# Reading a nanobody interface on a DUF3848 protein

The surface this nanobody covers is mostly helical, with acidic side chains lying among tyrosines and leucines and a tryptophan at the end of the chain. It belongs to the target, a DUF3848 domain-containing protein from Lachnospiraceae.

Target sequence: MIRGDKMISLEKRYENFKSTIEECGSYLLLEDDDTIKHNLFEEFSIDIISFLHEDTLNLFLDEGMIDNDILEKSIELRNAYLELERIPDMLNVETVKTSEKWKNILRKSDEISELLYW

Starting nanobody sequence: QVQLVESGGALVQPGGSLRLSCAASGFTHSPSRMSWYRQAPGKEREWVAAITLAGGKISYEDSVKGRFTISRDDARNTVYLQMNSLKPEDTAVYYCARTVILRGSRNIYWGQGTQVTVSS

Folding the sequences together gives this model.
């Protein structure tokens, strides 16, 4: 992949956005610990920074790939995760299963999934 | 095992009301759309109403808008269809369906149906 502003098409960035949402969801509460670690701490935590960045989301909105409801919920999801990431001892499997803050993040991702696959 | 069970179908006079229920069991935590469909004798099954279970987004087919209301009770894992101002044209078997979204895939599960008859 060549570096620069032309390396990933908007369509590919949109596919990555959808994949980021899929890495996070309430289904994880039924998965084993290794799946939770991989999806949330190795993939979602990285992907949410770039593929749910407000600038990227606005490009999707401008091209009609998402609507305002998806935009608003995605900004909320990203902000909720970034706030949670700053709290000590929140990035572990036990807390994913027990924390109300994680429950809200998983729920928000579910809401976005429902809108994306409506 | 996953299961959807409809109930509440009955014979009713035109202008009357019924509430249908769709109780779900065996489903895991996943984003889902619950829908009501109906099939009149000799006709294709048609969509009636839907609600998303995480976000609560609701939509209705035009001919029932203002007369039917879809709702849910999370504690009972049950979705309702309140049907008011019933007309003979609403006579059909009503089915609930659950579209489960998991990792970008959609799986649709159907109930067995409940008969609604609107006649004088």
């Amino acid at each position: 992949m060549i570096r620069g502003d032309k390396m990933i098409s908007l369509e590919k960035r949109y596919e990555n956005f959808k994949s980021t949402i899929e890495e996070c969801g309430s289904y994880l509460l039924l998965e084993d610990d290794d799946t939770i670690k991989h999806n949330l701490f190795e993939e979602f935590s990285i992907d949410i920074i770039s593929f749910l960045h407000e600038d990227t989301l606005n490009l999707f909105l401008d091209e009609g790939m998402i609507d305002n409801d998806i935009l608003e919920k995605s900004i909320e999801l990203r902000n909720a995760y970034l706030e949670l990431e700053r709290i000590p001892d929140m990035l572990n499997v036990e807390t994913v299963k027990t924390s109300e803050k994680w429950k809200n993040i998983l729920r928000k991702s579910d809401e976005i999934s429902e809108l994306l696959y409506w | 095992q996953v299961q959807l069970v409809e109930s509440g179908g009955a014979l009713v006079q035109p202008g009357g009301s019924l509430r249908l229920s769709c109780a779900a069991s065996g489903f895991t935590h996943s984003p889902s759309r619950m829908s009501w469909y109906r099939q009149a004798p000799g006709k294709e099954r048609e969509w009636v109403a839907a609600i998303t279970l995480a976000g609560g987004k609701i939509s209705y087919e035009d001919s029932v808008k203002g007369r039917f209301t879809i709702s849910r009770d999370d504690a009972r894992n049950t979705v309702y269809l309140q049907m008011n101002s019933l007309k003979p044209e609403d006579t059909a078997v009503y089915y609930c369906a659950r579209t489960v979204i998991l990792r970008g895939s959609r799986n649709i599960y159907w109930g067995q149906g409940t008969q609604v008859t609107v006649s004088s």

Every binding outcome here is computed from a predicted structure, and neither is measured. Residues are numbered sequentially along each chain, without an antibody numbering scheme. Each trial is compared with the parent sequence, meaning the best design so far. Replacements are always in the binder, whose three binding loops are CDR1, CDR2 and CDR3.

## Trial 1: G55E/G104S

How does G55E/G104S compare with the parent sequence in affinity?

Prediction: It falls far short. In the parent sequence, the backbone of CDR2 Gly55 hydrogen-bonds to target Glu114, while CDR3 Gly104 grazes target Glu22 and Tyr117. The variant cannot be placed reliably on the target. A glutamate beside target Glu114 may be repelled, though the serine could also contribute.

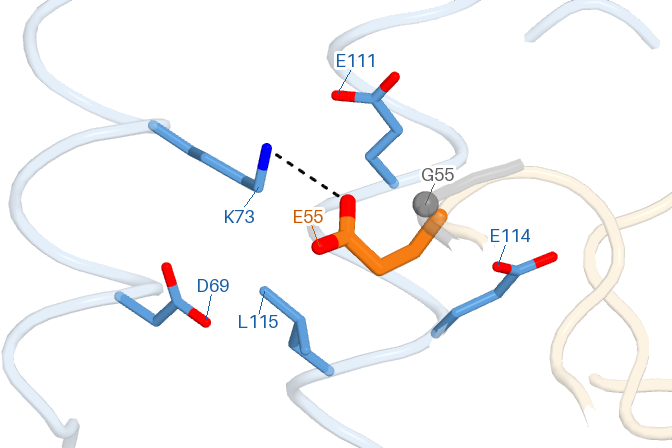
G55E near target Glu111, Glu114 and Leu115, with the old side chain gray, the new one orange and target residues blue. In every panel, a dashed line is a polar contact in that particular model; a bond that most other predictions lack is treated as absent in the text.

## Trial 2: K57L

Would K57L be expected to raise or lower binding?

Prediction: Lower it, most likely by a wide margin. CDR2 Lys57 rests against target Trp118, and with leucine no dependable binding arrangement emerges. Leucine is hydrophobic but shorter, branched and uncharged, so lysine's reach or positive charge probably matters on this acidic surface.

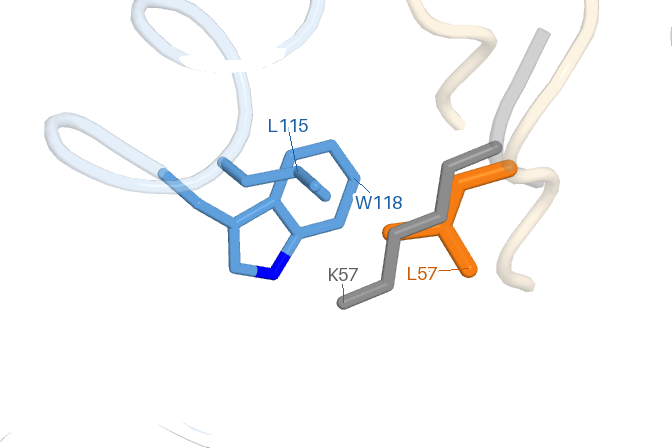
K57L, laid onto the parent's pose, with target Leu115 and Trp118.

## Trial 3: A54G/R103I

Does A54G/R103I cost anything in binding?

Prediction: Yes, a great deal. CDR2 Ala54 touches target Asp110 and Glu111 and bonds through its backbone to Glu114, while CDR3 Arg103 forms a salt bridge with target Glu31. The variant's placement is uncertain. Glycine removes a packing methyl group and isoleucine cannot pair with an acid, so either could be responsible.

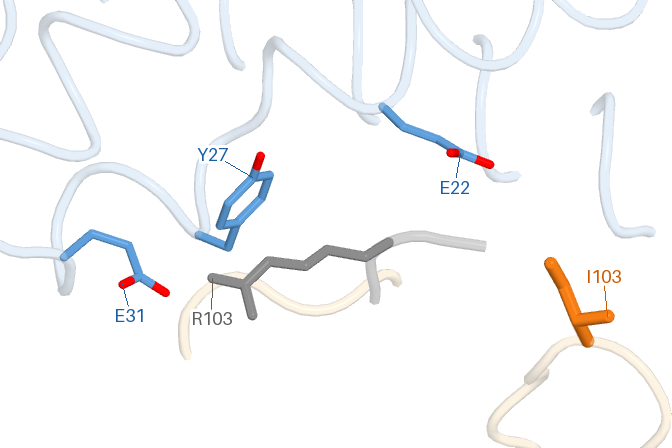
R103I, laid onto the parent's pose, with target Glu22, Tyr27 and Glu31.

## Trial 4: R33I

Is it true that R33I would leave binding unaffected?

Prediction: No, binding would rise sharply. Both arginine and isoleucine at this CDR1 position contact target Trp118, but a compact hydrophobic side chain plausibly suits the indole ring without burying a charge. In CDR3, Arg106 loses its hydrogen bond to target Tyr117, while the Gly104 backbone gains one. R33I is carried forward.

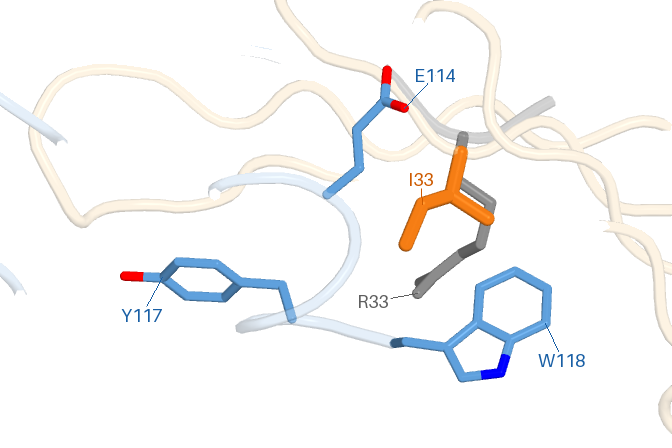
R33I with target Glu114, Tyr117 and Trp118.

## Trial 5: S59D

Is S59D affinity-enhancing, affinity-reducing or neutral?

Prediction: Neutral. CDR2 Ser59 lies against target Trp118, and aspartate keeps that contact. The position seems to tolerate a negative charge, perhaps because the carboxylate can face water. The parent sequence keeps serine.

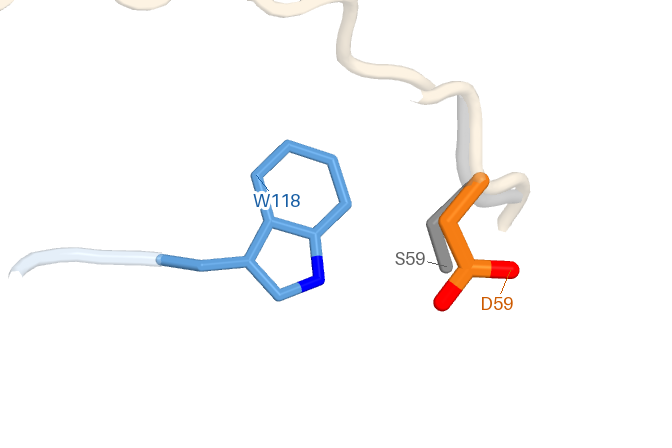
S59D beside target Trp118.

## Trial 6: H29L/K57Y

True or false: would H29L/K57Y favor binding?

Prediction: False; it would strongly disfavor binding. CDR1 His29 contacts target Ser26. Binder Lys57 now makes a salt bridge with target Asp69 as well as touching Leu115 and Trp118. The variant has no convincing fit. Tyrosine cannot supply the bridge, which agrees with the K57L result, although H29L is not tested alone.

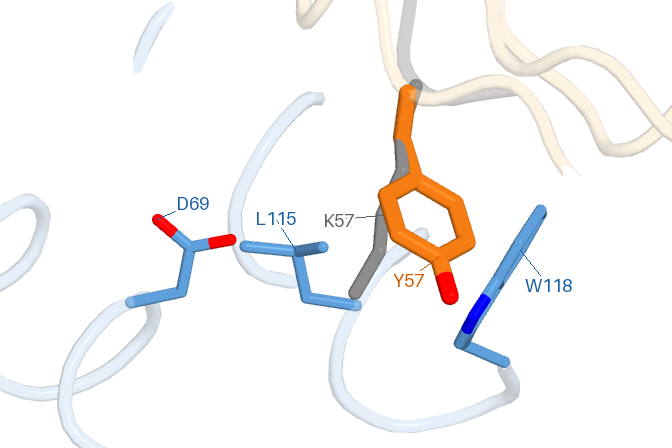
K57Y, laid onto the parent's pose, with target Asp69, Leu115 and Trp118.

## Trial 7: S32T/G55T

How does the affinity of S32T/G55T compare with that of the parent sequence?

Prediction: It falls short. Binder Thr55 keeps glycine's backbone bond to target Glu114, adds a side-chain bond to it, and reaches Glu111 and Leu115. However, CDR1 position 32 loses its backbone bond to that glutamate, and binder Thr52 loses a hydrogen bond to it too. The branched threonines may disturb the fit around target Glu114 more than the new contacts repay.

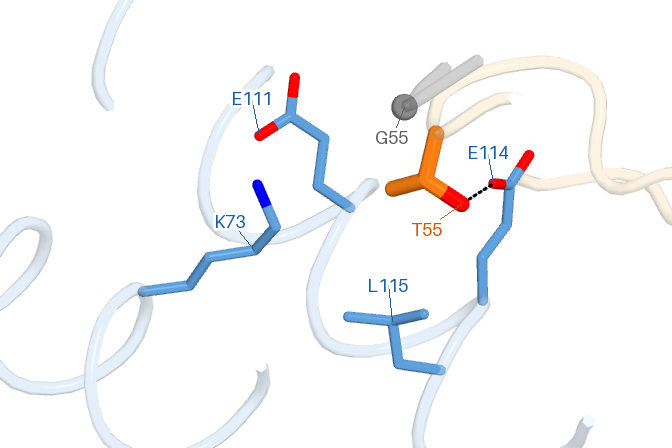
G55T with target Lys73, Glu111, Glu114 and Leu115.

## Trial 8: S32T/G55D

Should S32T/G55D raise or lower binding?

Prediction: Lower it, most likely severely. Binder Ser32 and Gly55 both make backbone bonds to target Glu114, and the variant finds no settled position. S32T is shared with the previous trial, so the steeper decline points to aspartate, presumably repelled by target Glu111 and Glu114.

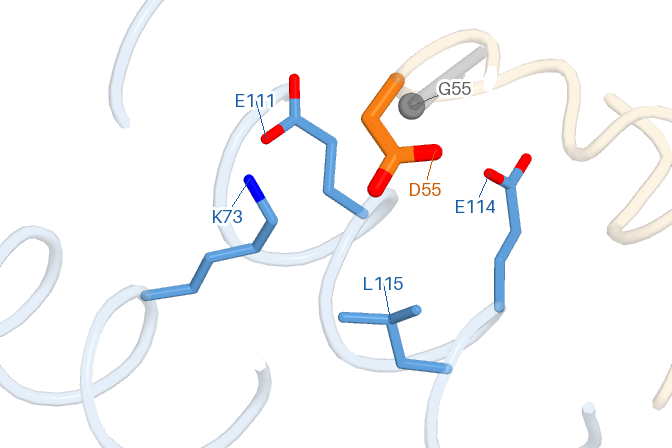
G55D, laid onto the parent's pose, with target Glu111, Glu114 and Leu115.

## Trial 9: A50L/G104R

Is there a binding cost to A50L/G104R?

Prediction: Yes, a large one. CDR2 Leu50 touches target Trp118 as alanine does, but binder Ile33 shifts from that ring to target Tyr117. The backbone bond from binder position 104 moves from target Tyr117 to Glu22. CDR3 also loses Leu102's contact with target Tyr27 and Arg103's bridge to target Glu31. Either larger side chain may be displacing useful neighbors.

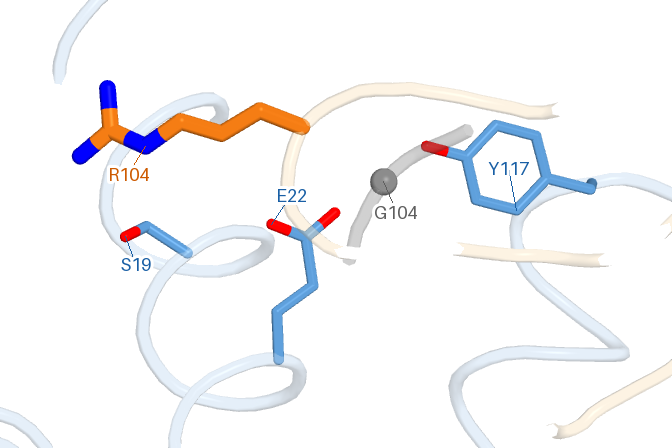
G104R with target Ser19, Glu22 and Tyr117.

## Trial 10: A54L/R106S

Would A54L/R106S leave binding unaffected?

Prediction: No, binding would rise. Binder Leu54 keeps the backbone bond to target Glu114 and lies against Arg107, Asp110 and Glu114, whereas alanine lies against Asp110 and Glu111. CDR3 Ser106 settles against target Tyr117, which arginine only brushes. Binder Ser105 gains a backbone bond to that tyrosine and binder Lys57 a bridge to target Asp67, although binder Thr52 loses its hydrogen bond. Closer packing in either loop could explain the gain. Both replacements are carried forward.

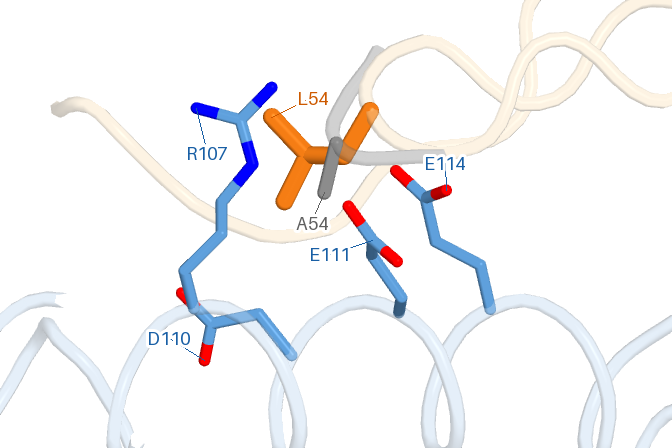
A54L with target Arg107, Asp110, Glu111 and Glu114.

## Trial 11: L54R/G104H

Does L54R/G104H count as affinity-enhancing, affinity-reducing or neutral?

Prediction: Strongly affinity-reducing. Binder Leu54 contacts target Arg107 as well as the nearby acids, and binder Gly104 bonds through its backbone to target Tyr117. No trustworthy complex results. The new arginine may be repelled by target Arg107, or histidine may prevent a loop shape that glycine allows.

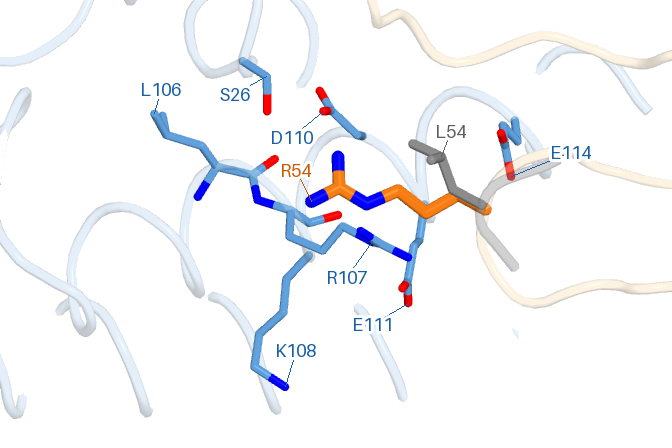
L54R, laid onto the parent's pose, with target Arg107, Asp110, Glu111 and Glu114.

## Trial 12: S106F

True or false: would S106F favor binding?

Prediction: False; binding would be about the same. Serine and phenylalanine at this CDR3 position both rest on target Tyr117. The ring apparently has room but engages no additional target residue. The parent sequence keeps serine.

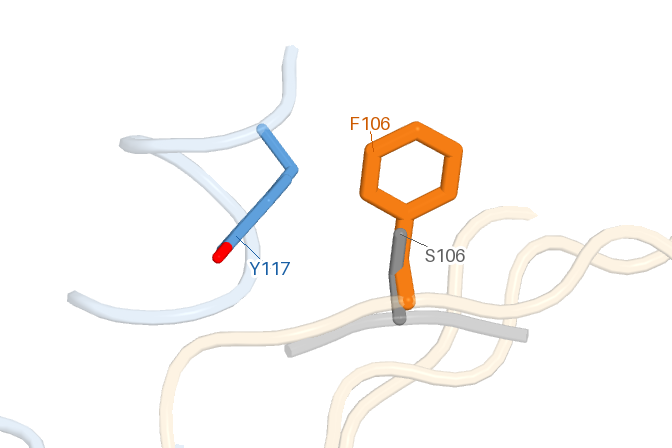
S106F beside target Tyr117.

## Trial 13: A50Y/L102M

Where does A50Y/L102M stand in affinity against the parent sequence?

Prediction: It falls far below it. Binder Ala50 sits against target Trp118, and CDR3 Leu102 against target Tyr27. The variant's contacts are too uncertain to read. Tyrosine may crowd the tryptophan where a methyl group fits, though the more flexible methionine could share responsibility.

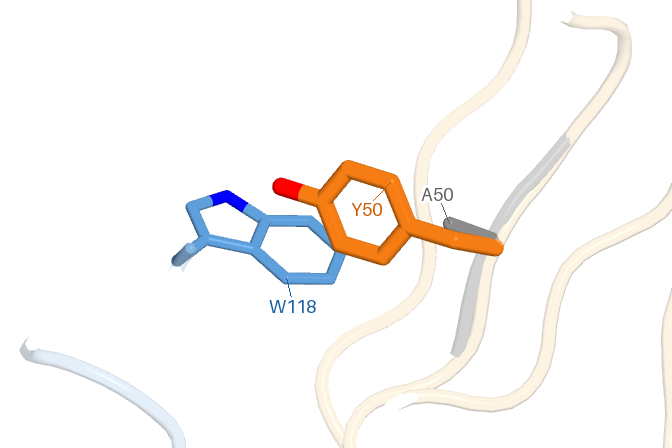
A50Y, laid onto the parent's pose, beside target Trp118.

## Trial 14: T52D/R103H

Is T52D/R103H likely to raise or lower binding?

Prediction: Lower it greatly. CDR2 Thr52 contacts target Glu114 and Trp118, while binder Arg103 lies on target Tyr27 and pairs with Glu31. The variant does not dock convincingly. Both changes look electrostatically unfavorable, since aspartate puts an acid beside an acid, and the shorter, mostly neutral histidine is a poor salt-bridge partner.

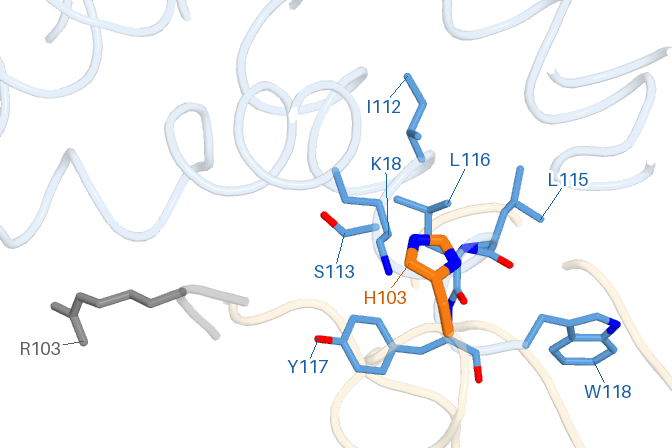
R103H, laid onto the parent's pose, with target residues including Lys18, Tyr117 and Trp118.

## Trial 15: A50Y/L54R

Does A50Y/L54R sacrifice any binding?

Prediction: Yes, much is lost. Binder Ala50 meets target Trp118, and binder Leu54 meets target Arg107, Asp110 and Glu114. With both replaced, no clear binding mode remains. Each replacement also appears in an earlier unfavorable pair, which fits crowding at position 50 and charge repulsion at 54 but isolates neither.

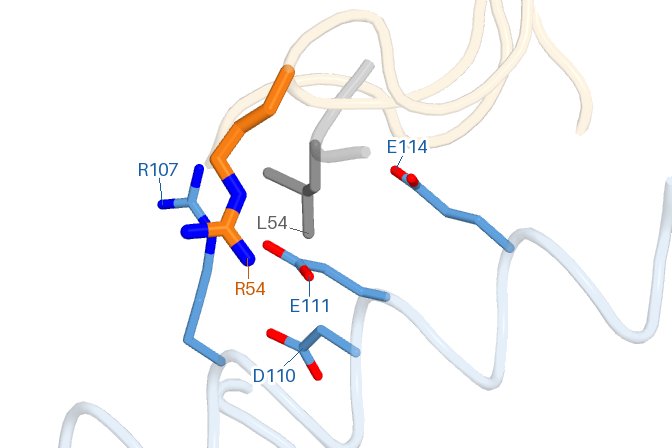
L54R, laid onto the parent's pose, near target Arg107, Asp110, Glu111 and Glu114.

## Trial 16: I101V/S106P

Is binding unaffected by I101V/S106P?

Prediction: No, binding would drop. CDR3 Ile101 spans target Ser113, Glu114 and Tyr117, but valine, one carbon smaller, misses the glutamate. Binder Pro106 still touches target Tyr117, yet the adjacent Ser105 loses its backbone bond there, while binder Gly104 gains one to target Glu22. Reduced packing, proline's constrained backbone or both may be the cause.

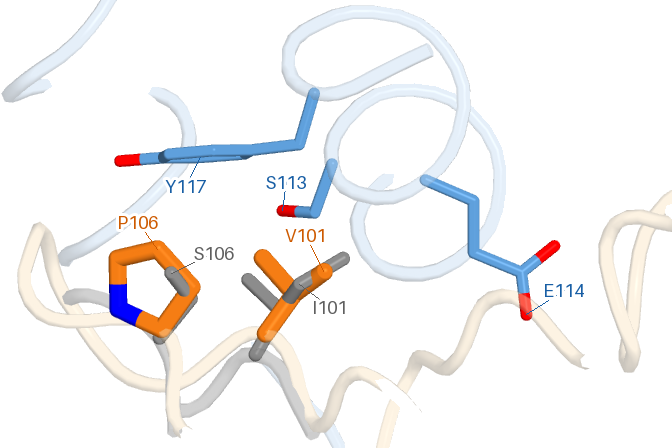
I101V/S106P with target Ser113, Glu114 and Tyr117.

## Trial 17: L54F/R103T

Which describes L54F/R103T: affinity-enhancing, affinity-reducing or neutral?

Prediction: Strongly affinity-reducing. Binder Phe54 retains leucine's contacts and adds target Glu111. Binder Thr103 touches target Glu22, giving up arginine's contact with Tyr27 and bridge to Glu31. The nanobody shifts, its Leu102 leaves target Tyr27, and its Gly104 and Ser105 lose their bonds to target Tyr117. The losses cluster in CDR3, suggesting R103T, though phenylalanine could also drive the shift.

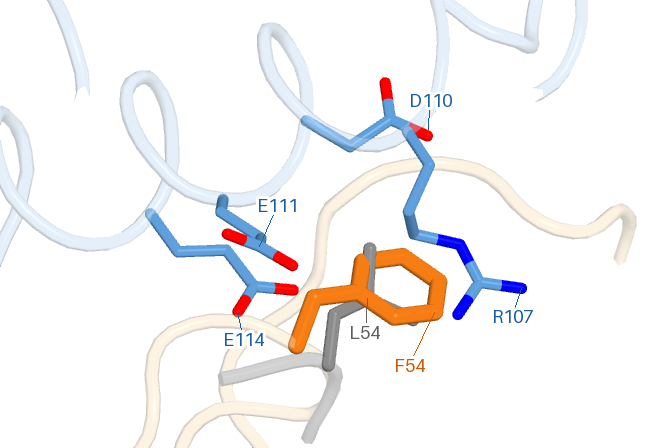
L54F with target Arg107, Asp110, Glu111 and Glu114.

## Trial 18: P31F

True or false: would P31F favor binding?

Prediction: False; it would heavily disfavor binding. CDR1 Pro31 nestles against target Asp110, Ser113 and Glu114, and this replacement alone leaves the binder without a reliable placement. Phenylalanine is probably too bulky for the spot, and proline's rigidity may also help shape the loop.

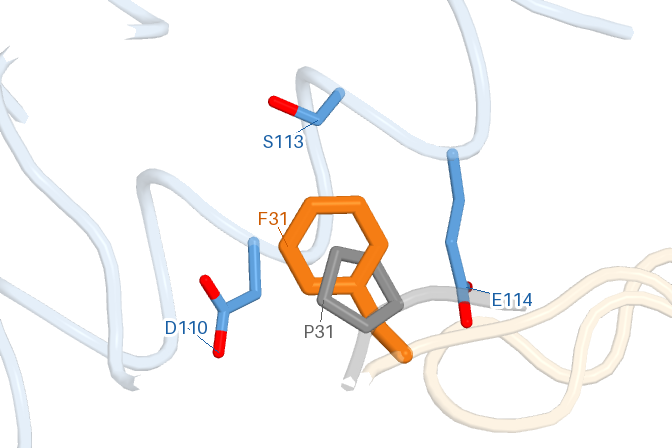
P31F with target Asp110, Ser113 and Glu114.

## Trial 19: S30G/G55A

How does S30G/G55A compare with the parent sequence in affinity?

Prediction: It outperforms it. CDR1 Ser30 has no consistent target contact, whereas glycine lightly meets target Ser26, Asp110 and Glu114. Binder Ala55 preserves the backbone bond to target Glu114 and adds packing against Glu111 and Leu115. A methyl group may fill this space without threonine's branching or an acid's charge, though S30G could also help. The gain comes despite framework Arg72 approaching the like-charged target Arg107. Both replacements are carried forward.

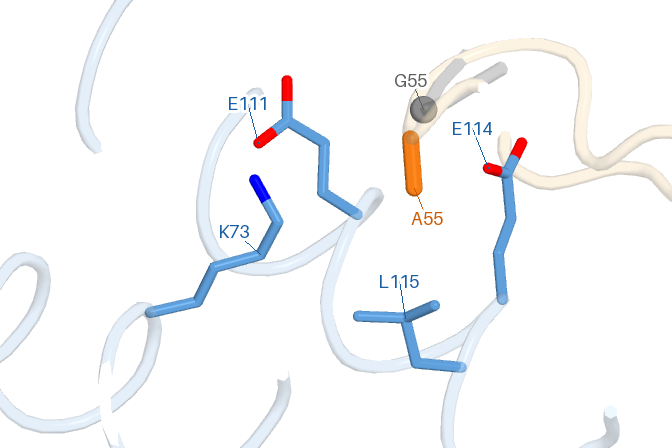
G55A with target Lys73, Glu111, Glu114 and Leu115.

## The S30G/R33I/A54L/G55A/R106S design

The best design of the series ranks far above the start in predicted binding, and its interface is modelled with confidence.

Final sequence: QVQLVESGGALVQPGGSLRLSCAASGFTHGPSIMSWYRQAPGKEREWVAAITLLAGKISYEDSVKGRFTISRDDARNTVYLQMNSLKPEDTAVYYCARTVILRGSSNIYWGQGTQVTVSS

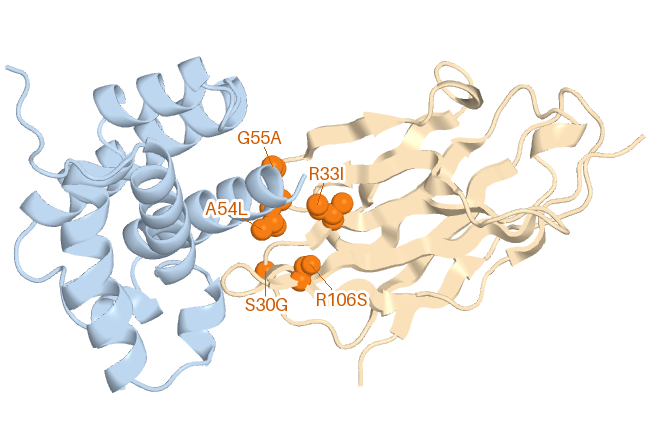
The whole final complex, with the target pale blue, the binder pale orange and side chains that differ from the start as orange spheres.

## What this target wants from a binder

The predictions favor a binder that surrounds target Glu114 with backbone hydrogen bonds, here from binder positions 32, 53, 54 and 55. Uncharged, closely fitting binder residues suit this region: Pro31, Thr52, Leu54 and Ala55, the last accompanied by Gly30.

Target Tyr117 and Trp118 favor modest hydrophobic partners, namely binder Ile33, Ala50 and Ile101, with Gly104 supplying a backbone bond. Ile33 has the clearest support because its benefit appears on its own. Positive charge is favored where it can pair with an acid, as binder Lys57 does with target Asp67 and Asp69, and binder Arg103 with target Glu31. Binder Leu102 adds packing on target Tyr27. Binder positions 59 and 106 are more permissive, accepting aspartate and phenylalanine respectively.

In the binder, the predictions argue most directly against phenylalanine at 31, arginine at 33 and leucine at 57. Less certainly, because the evidence comes from paired replacements, they disfavor acids at 52 or 55, threonine at 32, arginine at 54, larger residues at 50 or 104, and the loss of Arg103.